# A minibinder against an Enterococcus Hsp90 ATPase activator-like domain, one mutant at a time

The target is the Activator of Hsp90 ATPase homologue 1/2-like C-terminal domain-containing protein from Enterococcus.

Target sequence: MTKIAVTVTHDFQLIPETIYQAWTQPEILKKWLFHDGELIQCDNHLEINGYFIFTDHRNGQDVQHIGHYLTLEKPNRLQFTWGVVDDLPASSLVTIDIQATPSGSQVTLIHQIDKQWETYVPQIKQSWAKMLQQIEDFIV

Starting binder, the first parent: MSEEIEETIDKLIDIASAALGHDFSDSEREYLKRKLKKFIERHEVSKEHLKVILAFFEENPRKLIKFLKKVIAEVDND

Predicted complex (target, then binder):
């Protein structure tokens, strides 16, 4: 019941449409998502209540991420649930706000997690910050 | 419990039956239904989240067996 929010902000020299496409288009996801591993499964049903399955393969292991879309407001807002299969039924909420700036866009990612995971907040924050940097590093 | 949730539970049990090569009796199906319903209620699993779970196990049926063992173990330790 009790949720806490992990917030990460990143400034891009990319327009909001490009960032939105990076999060929603499989061919672009493959360039950046889980770049330290390999995105070996990218099933993406991009519609309200549509589901996704993203499998990160690294070090001889697969981590399967699943969720479904709650908000699809192109190009400014995405909201979806986010979980790991091995932790089912556990699920969390990710909100991505994309705002235009004079030089591109500012993304604010808010990951709402159960308070029981509070001690992992620094690691979760670092992981999202790295993934946002990977968008900038690998899709330009 | 909504009709959609009931249908999804039935599909999960069918996948487990196929993965095990075991035709569940009516009493075995009712047992699994009860455990899954209790689990869904305890965790407040939405029908949308349950559909994601179903979609995953349709493609990964043997992993469903591990999940069902977790479900049973959890609701029996109540």

The structures and the verdicts below all come from computation; no binding was measured.

## 1. F56M and E59D

Both substitutions fell in the binder's helix 3. F56 sat against the target's I53, Q64 and V85, while E59 hydrogen-bonded to the target's Q41 but lay near D43, a like charge. The double mutant was expected to be a much weaker binder, so the parent stayed. The model no longer placed it reliably on the target, so new contacts can't be read. Losing the aromatic ring may have contributed, but the two changes can't be separated.

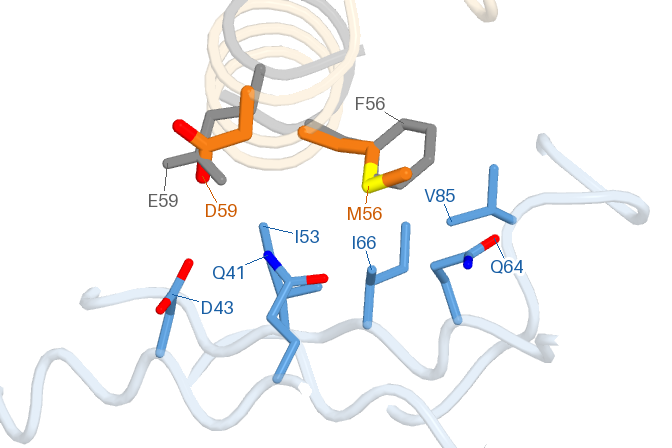
Binder substitutions F56M and E59D near target residues Q41, D43, I53, Q64, I66 and V85, with old side chains gray, new ones orange and the target blue. In every panel, a dashed line is a polar contact in that particular model; the text follows the consensus of the predictions, so the two can differ.

## 2. F56G

Here F56 was changed alone, to glycine, which removed the whole side chain facing the target's I53, Q64 and V85. A large predicted loss followed, and the parent was kept. Again the model gave no trustworthy placement. Glycine offers no side chain for contact and tends to loosen a helix, and either effect could be to blame.

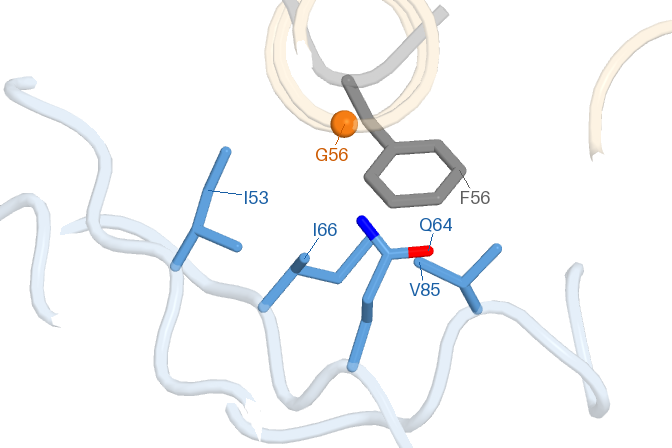
Binder substitution F56G near target residues I53, Q64, I66 and V85.

## 3. E59K and N60H

E59 still hydrogen-bonded to the target's Q41 with D43's like charge close by. N60, in the loop after helix 3, only grazed the target's Q64. Changing them to lysine and histidine was predicted to improve binding, and this mutant became the parent. K59 formed a salt bridge with D43, and H60 hydrogen-bonded to Q41, while the binder's K63 lost its hydrogen bond to Q64. Replacing a repelled charge with an attracted one probably helped, though H60 may share the credit.

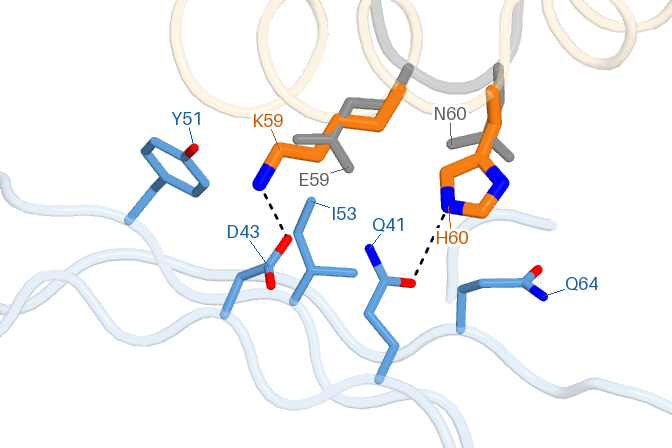
Binder substitutions E59K and N60H near target residues Q41, D43, Y51, I53 and Q64.

## 4. F57Y and K59V

In helix 3, F57 rested on the target's L88, and the new K59 held its salt bridge with D43. The mutant with tyrosine and valine there was predicted to bind more weakly, and the parent remained. Y57 made only marginal contact with V85 and L88, and V59 turned to I53. Valine has no charge to offer D43, a likely part of the cost, but the tyrosine may matter too.

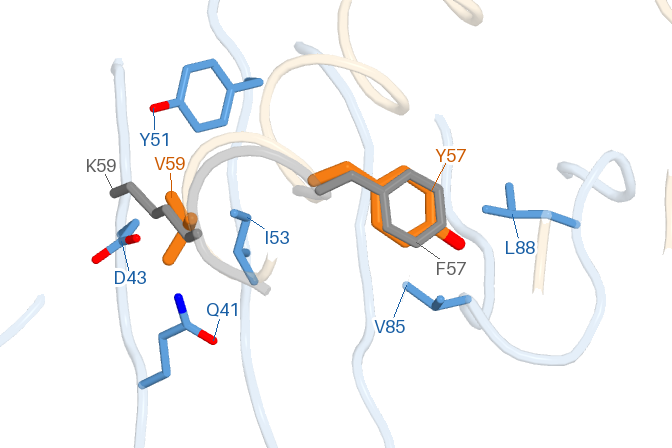
Binder substitutions F57Y and K59V near target residues Q41, D43, Y51, I53, V85 and L88.

## 5. E48L and F57E

E48, near the start of helix 3, lay against the target's H68, and F57 against L88. Leucine and glutamate replaced them. This pair was expected to hurt badly, and the parent went on unchanged. No dependable pose emerged. Putting a charge where a greasy ring had met a leucine is a plausible cause, but E48L can't be cleared.

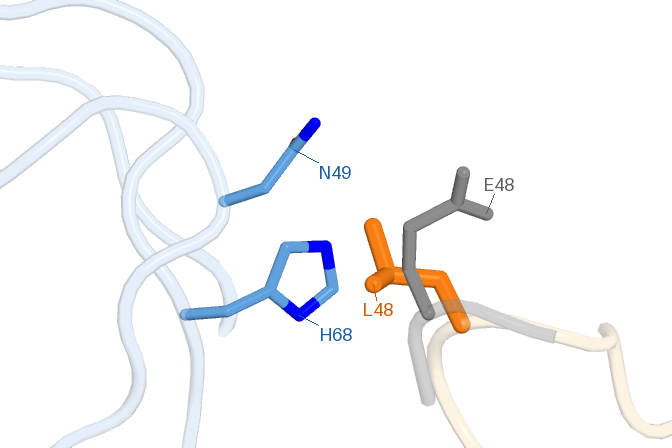
Binder substitution E48L near target residues N49 and H68.

## 6. V52T

V52, in the middle of helix 3, touched the target's Y51, I66, G67 and H68. Threonine is close to valine in size but carries a hydroxyl. The mutant was expected to be a stronger binder and became the parent. T52 kept contact with Y51, I66 and G67 and hydrogen-bonded to H68, while the binder's E48 also reached N49. The likely benefit is a polar partner for H68 at little cost in shape.

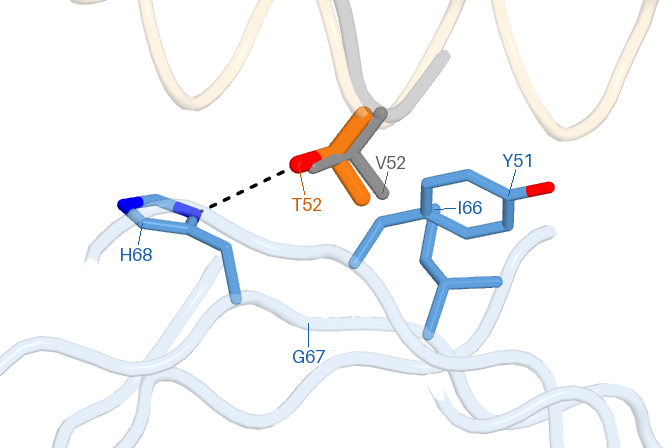
Binder substitution V52T near target residues Y51, I66, G67 and H68.

## 7. F39V and H49I

F39, in helix 2, covered the target's P89. H49, in helix 3, touched S91 and hydrogen-bonded through its side chain to P89's backbone. With valine and isoleucine instead, the mutant was predicted to bind far more weakly, and the parent held. The binder settled in a different pose: V39 hardly met P89, and I49 lay against Y51, I53 and I66. Isoleucine can't make the histidine's hydrogen bond, which may have helped unseat the old pose.

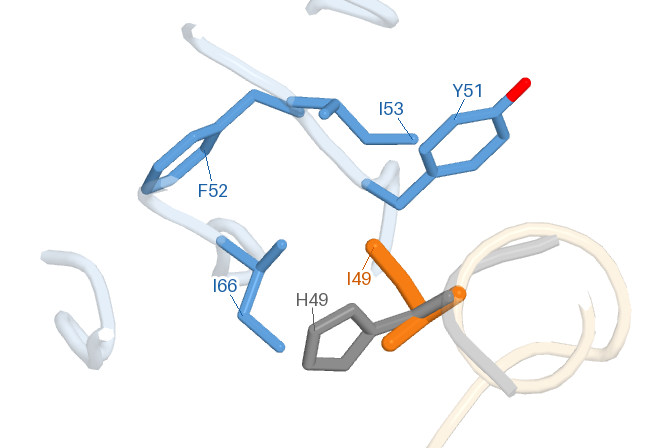
Binder substitution H49I near target residues Y51, F52, I53 and I66, with the old binder laid onto the new pose.

## 8. F39L and H49W

The same two positions were changed again, with F39 still on the target's P89 and H49 still on S91 and P89's backbone. Leucine and tryptophan brought a predicted gain, and the mutant was carried forward as the parent. L39 stayed on P89. W49 reached I66, G67, H68, T81, G83, L88 and S91 and kept a hydrogen bond to P89's backbone. Tryptophan's large ring, which can also hydrogen-bond, probably explains much of this, though F39L was not tested alone.

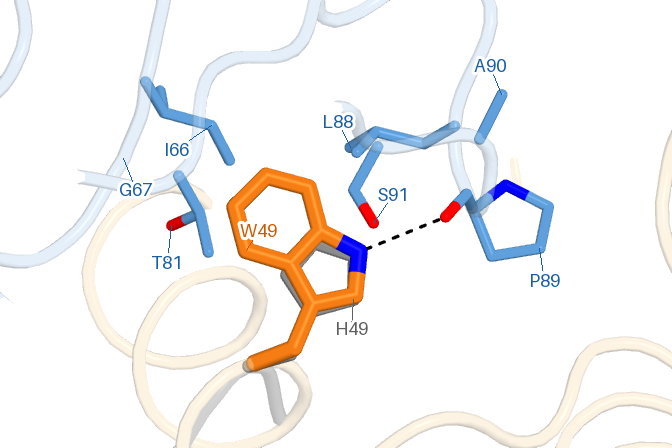
Binder substitution H49W near target residues I66, G67, T81, L88, P89, A90 and S91.

## 9. T52M

T52 touched the target's I66 and G67 and hydrogen-bonded to H68. Methionine, longer and without a hydroxyl, took its place. This was predicted to impair binding severely, so the parent stood. M52 lay against Y51, I66 and G67, but the bond to H68 was gone, and the neighboring W49 lost I66 and G67. The longer side chain may have crowded the tryptophan.

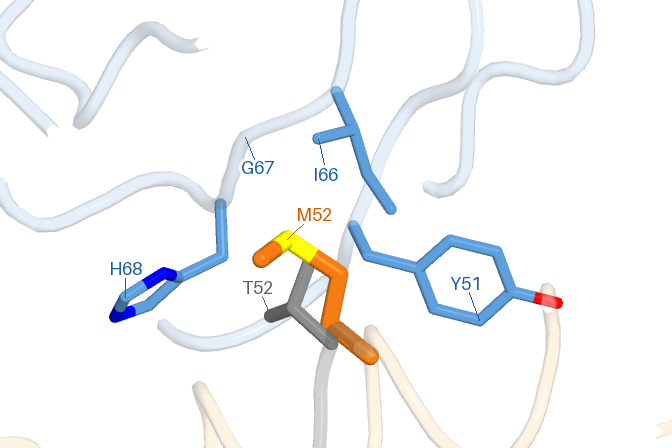
Binder substitution T52M near target residues Y51, I66, G67 and H68.

## 10. E48G

E48 was in contact with the target's H68, and glycine stripped that side chain away. The prediction was a near tie, and the parent was retained. G48 only brushed H68, and a few contacts elsewhere disappeared, including K70's hydrogen bond to L88's backbone. Glutamate's contact with H68 apparently contributed little here.

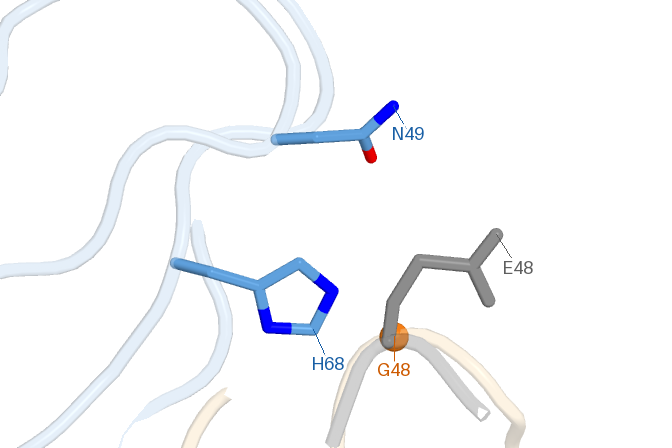
Binder substitution E48G near target residues N49 and H68.

## 11. W49Y and I53L

W49 spanned the target from I66 to S91 and hydrogen-bonded to P89's backbone, while I53, one helical turn on, touched L88 and P89. Tyrosine and leucine were tried together. The mutant was expected to be a far weaker binder, leaving the parent in place. Y49 kept only H68, L88 and S91, and L53 kept L88 but lost P89. The smaller ring covers less of the target, a probable cause, though I53L may add to it.

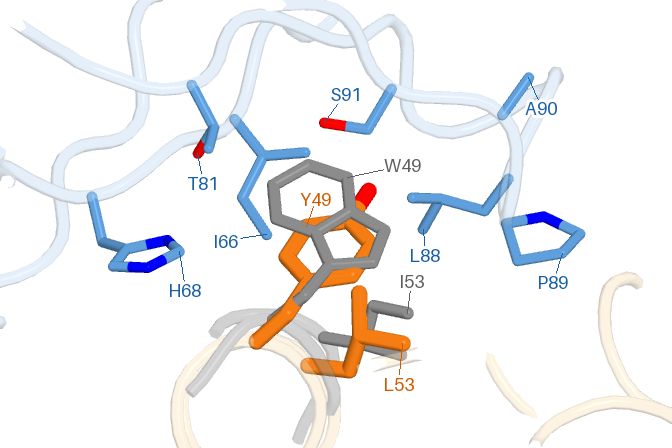
Binder substitutions W49Y and I53L near target residues I66, H68, T81, L88, P89, A90 and S91.

## 12. K63Y

K63, in helix 4, hydrogen-bonded to the target's Q64. Swapping in tyrosine made no clear predicted difference, and the parent was kept. Y63 scarcely met Q64. That single hydrogen bond seems to have been worth little in this setting.

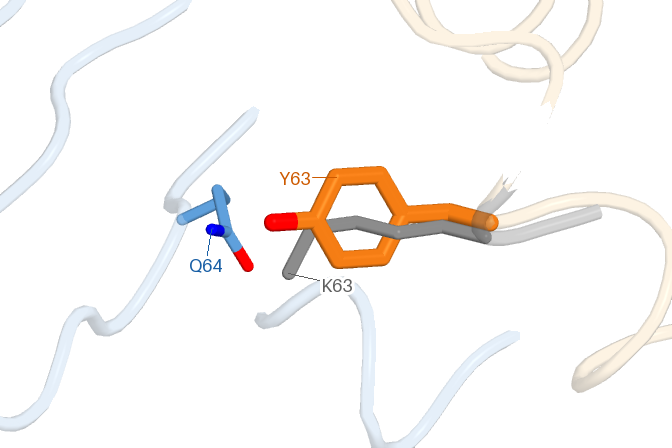
Binder substitution K63Y near target residue Q64.

## 13. V45Y and K70T

V45, in the loop before helix 3, touched the target's P89. K70, in helix 4, hydrogen-bonded to the backbone of D86 and L88. Tyrosine and threonine left the predicted binding about level, so the parent continued. Y45 gained a hydrogen bond to P89's backbone, but the shorter T70 lost both of its own, and W49 gave up its bond to P89. Gains and losses may have offset each other.

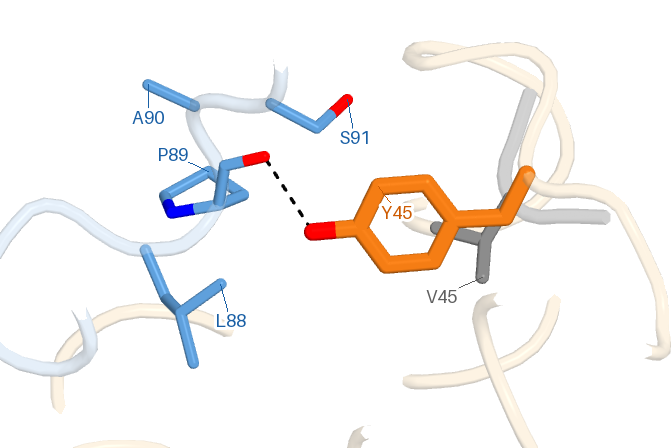
Binder substitution V45Y near target residues L88, P89, A90 and S91.

## 14. W49Q and F56S

W49 still had its broad contact and its bond to P89's backbone, and F56 touched the target's I53, Q64, I66 and V85. Glutamine and serine replaced these two aromatics. A large predicted loss resulted, and the parent survived. The pose shifted: Q49 met Y51, I53 and I66 and hydrogen-bonded to the backbone of F52 and G67, while S56 was left at the fringe. Two small polar groups probably couldn't replace the lost aromatic surface.

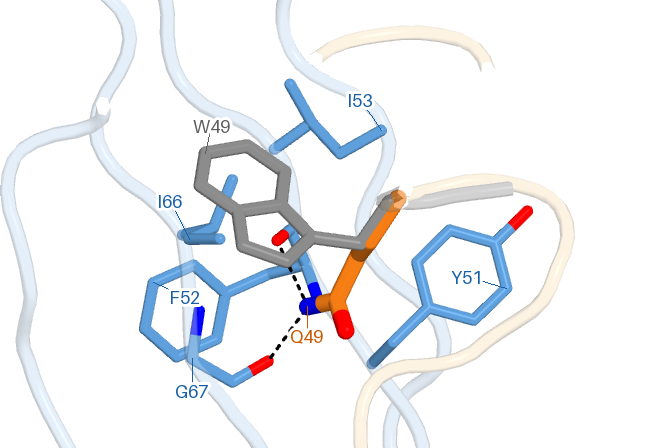
Binder substitution W49Q near target residues Y51, F52, I53, I66 and G67, with the old binder laid onto the new pose.

## 15. F56A

F56 was changed alone once more, this time to alanine, with the target's I53, Q64, I66 and V85 around it. The mutant was predicted to bind more tightly and became the parent. A56 kept only I66, but the binder's F57 and K63 now reached V85, and H60 reached Q64. The small side chain may have made room for its neighbors, and alanine, unlike glycine, suits a helix. K59's salt bridge with D43 was lost.

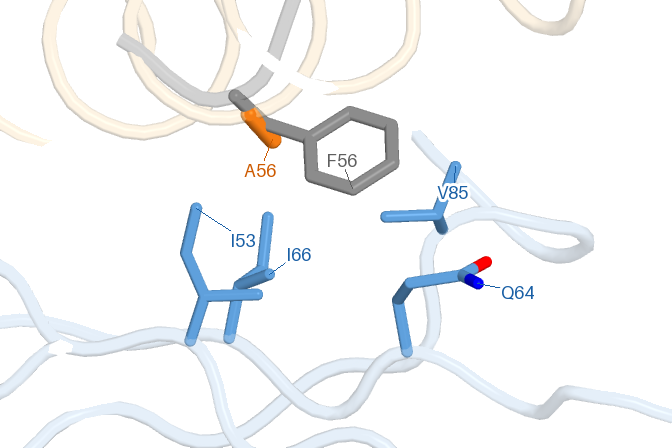
Binder substitution F56A near target residues I53, Q64, I66 and V85.

## 16. E48Y and K59Y

E48 touched the target's H68, and K59 now lay against I53. Two tyrosines replaced them. This was expected to hurt, and the parent was not displaced. Yet Y48 met N49 and H68, and Y59 met D43 and I53, so the contacts don't explain the result.

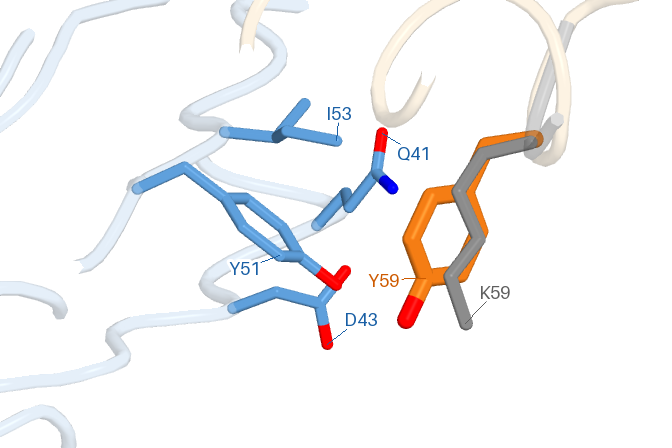
Binder substitution K59Y near target residues Q41, D43, Y51 and I53.

## 17. F24Y and E58K

Neither F24, in a loop, nor E58, in helix 3, had a steady contact with the target. With tyrosine and lysine there, predicted binding was essentially unchanged, and the parent remained. Neither new residue gained a target contact, though K59 regained its salt bridge with D43. Changes facing away from the target would be expected to matter little.

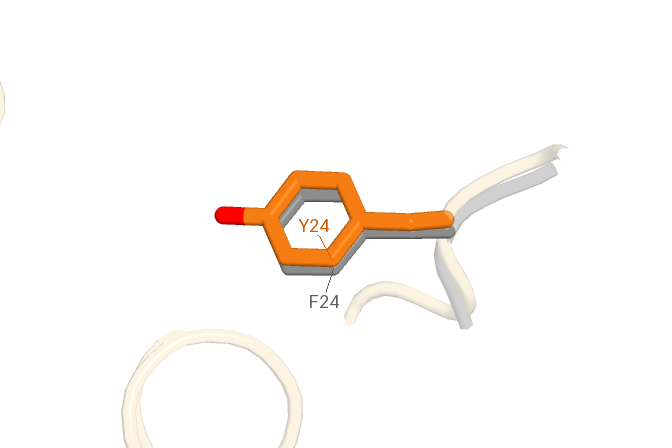
Binder substitution F24Y, with no target residue close enough to be drawn.

## 18. I5T and E48A

I5, in helix 1, had no steady target contact, and E48 touched the target's H68. Threonine and alanine made for an expected weaker binder, so the parent stayed. A48 still met H68, and K59 even regained D43, so the contacts offer no explanation.

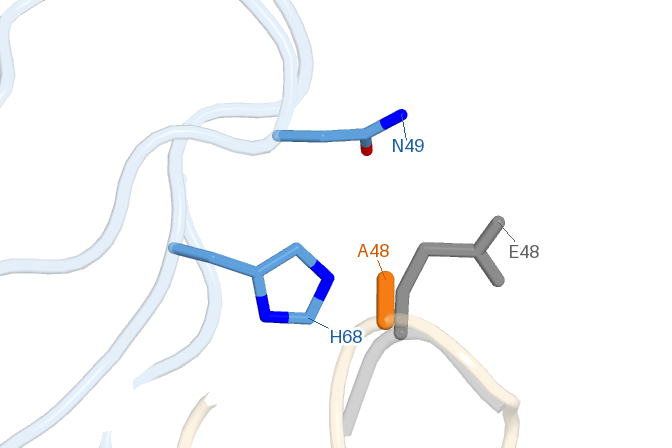
Binder substitution E48A near target residues N49 and H68.

## The final design and what this target wants

The best design was the F56A mutant, which also carries F39L, H49W, V52T, E59K and N60H. It is predicted to bind far more tightly than the start.

Final binder: MSEEIEETIDKLIDIASAALGHDFSDSEREYLKRKLKKLIERHEVSKEWLKTILAAFEKHPRKLIKFLKKVIAEVDND

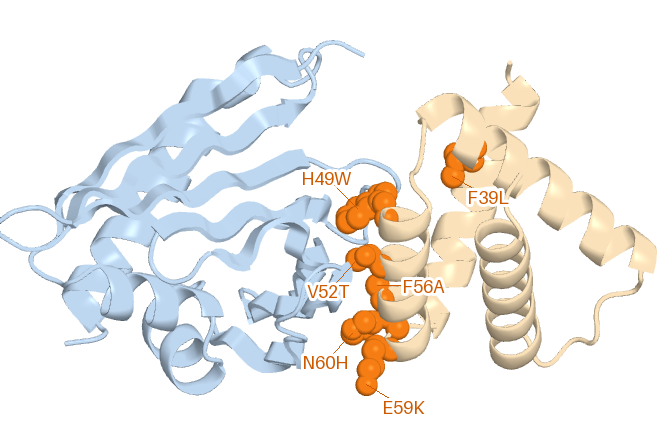
The whole complex, with the target pale blue, the binder pale orange and the side chains that differ from the start shown as orange spheres.

The predictions favor a helix 3 that lays a large aromatic across the target's I66 to S91 region. At position 49, tryptophan did this, while isoleucine, tyrosine and glutamine all fared far worse, each alongside another change. Position 52 wants a small side chain that can hydrogen-bond to H68; methionine was costly on its own. Position 56 favors alanine, with glycine a poor choice, though the two were tested in different parents.

Around L88 and P89, greasy side chains at 39, 53, 57 and 67 carry the contact. Polar or charged replacements at 57 came with losses, always in company. Near D43, a positive charge at 59 looks better than a negative one, with H60 sharing that evidence. Positions 48 and 63 tolerated single changes, so they are weaker places to seek gains.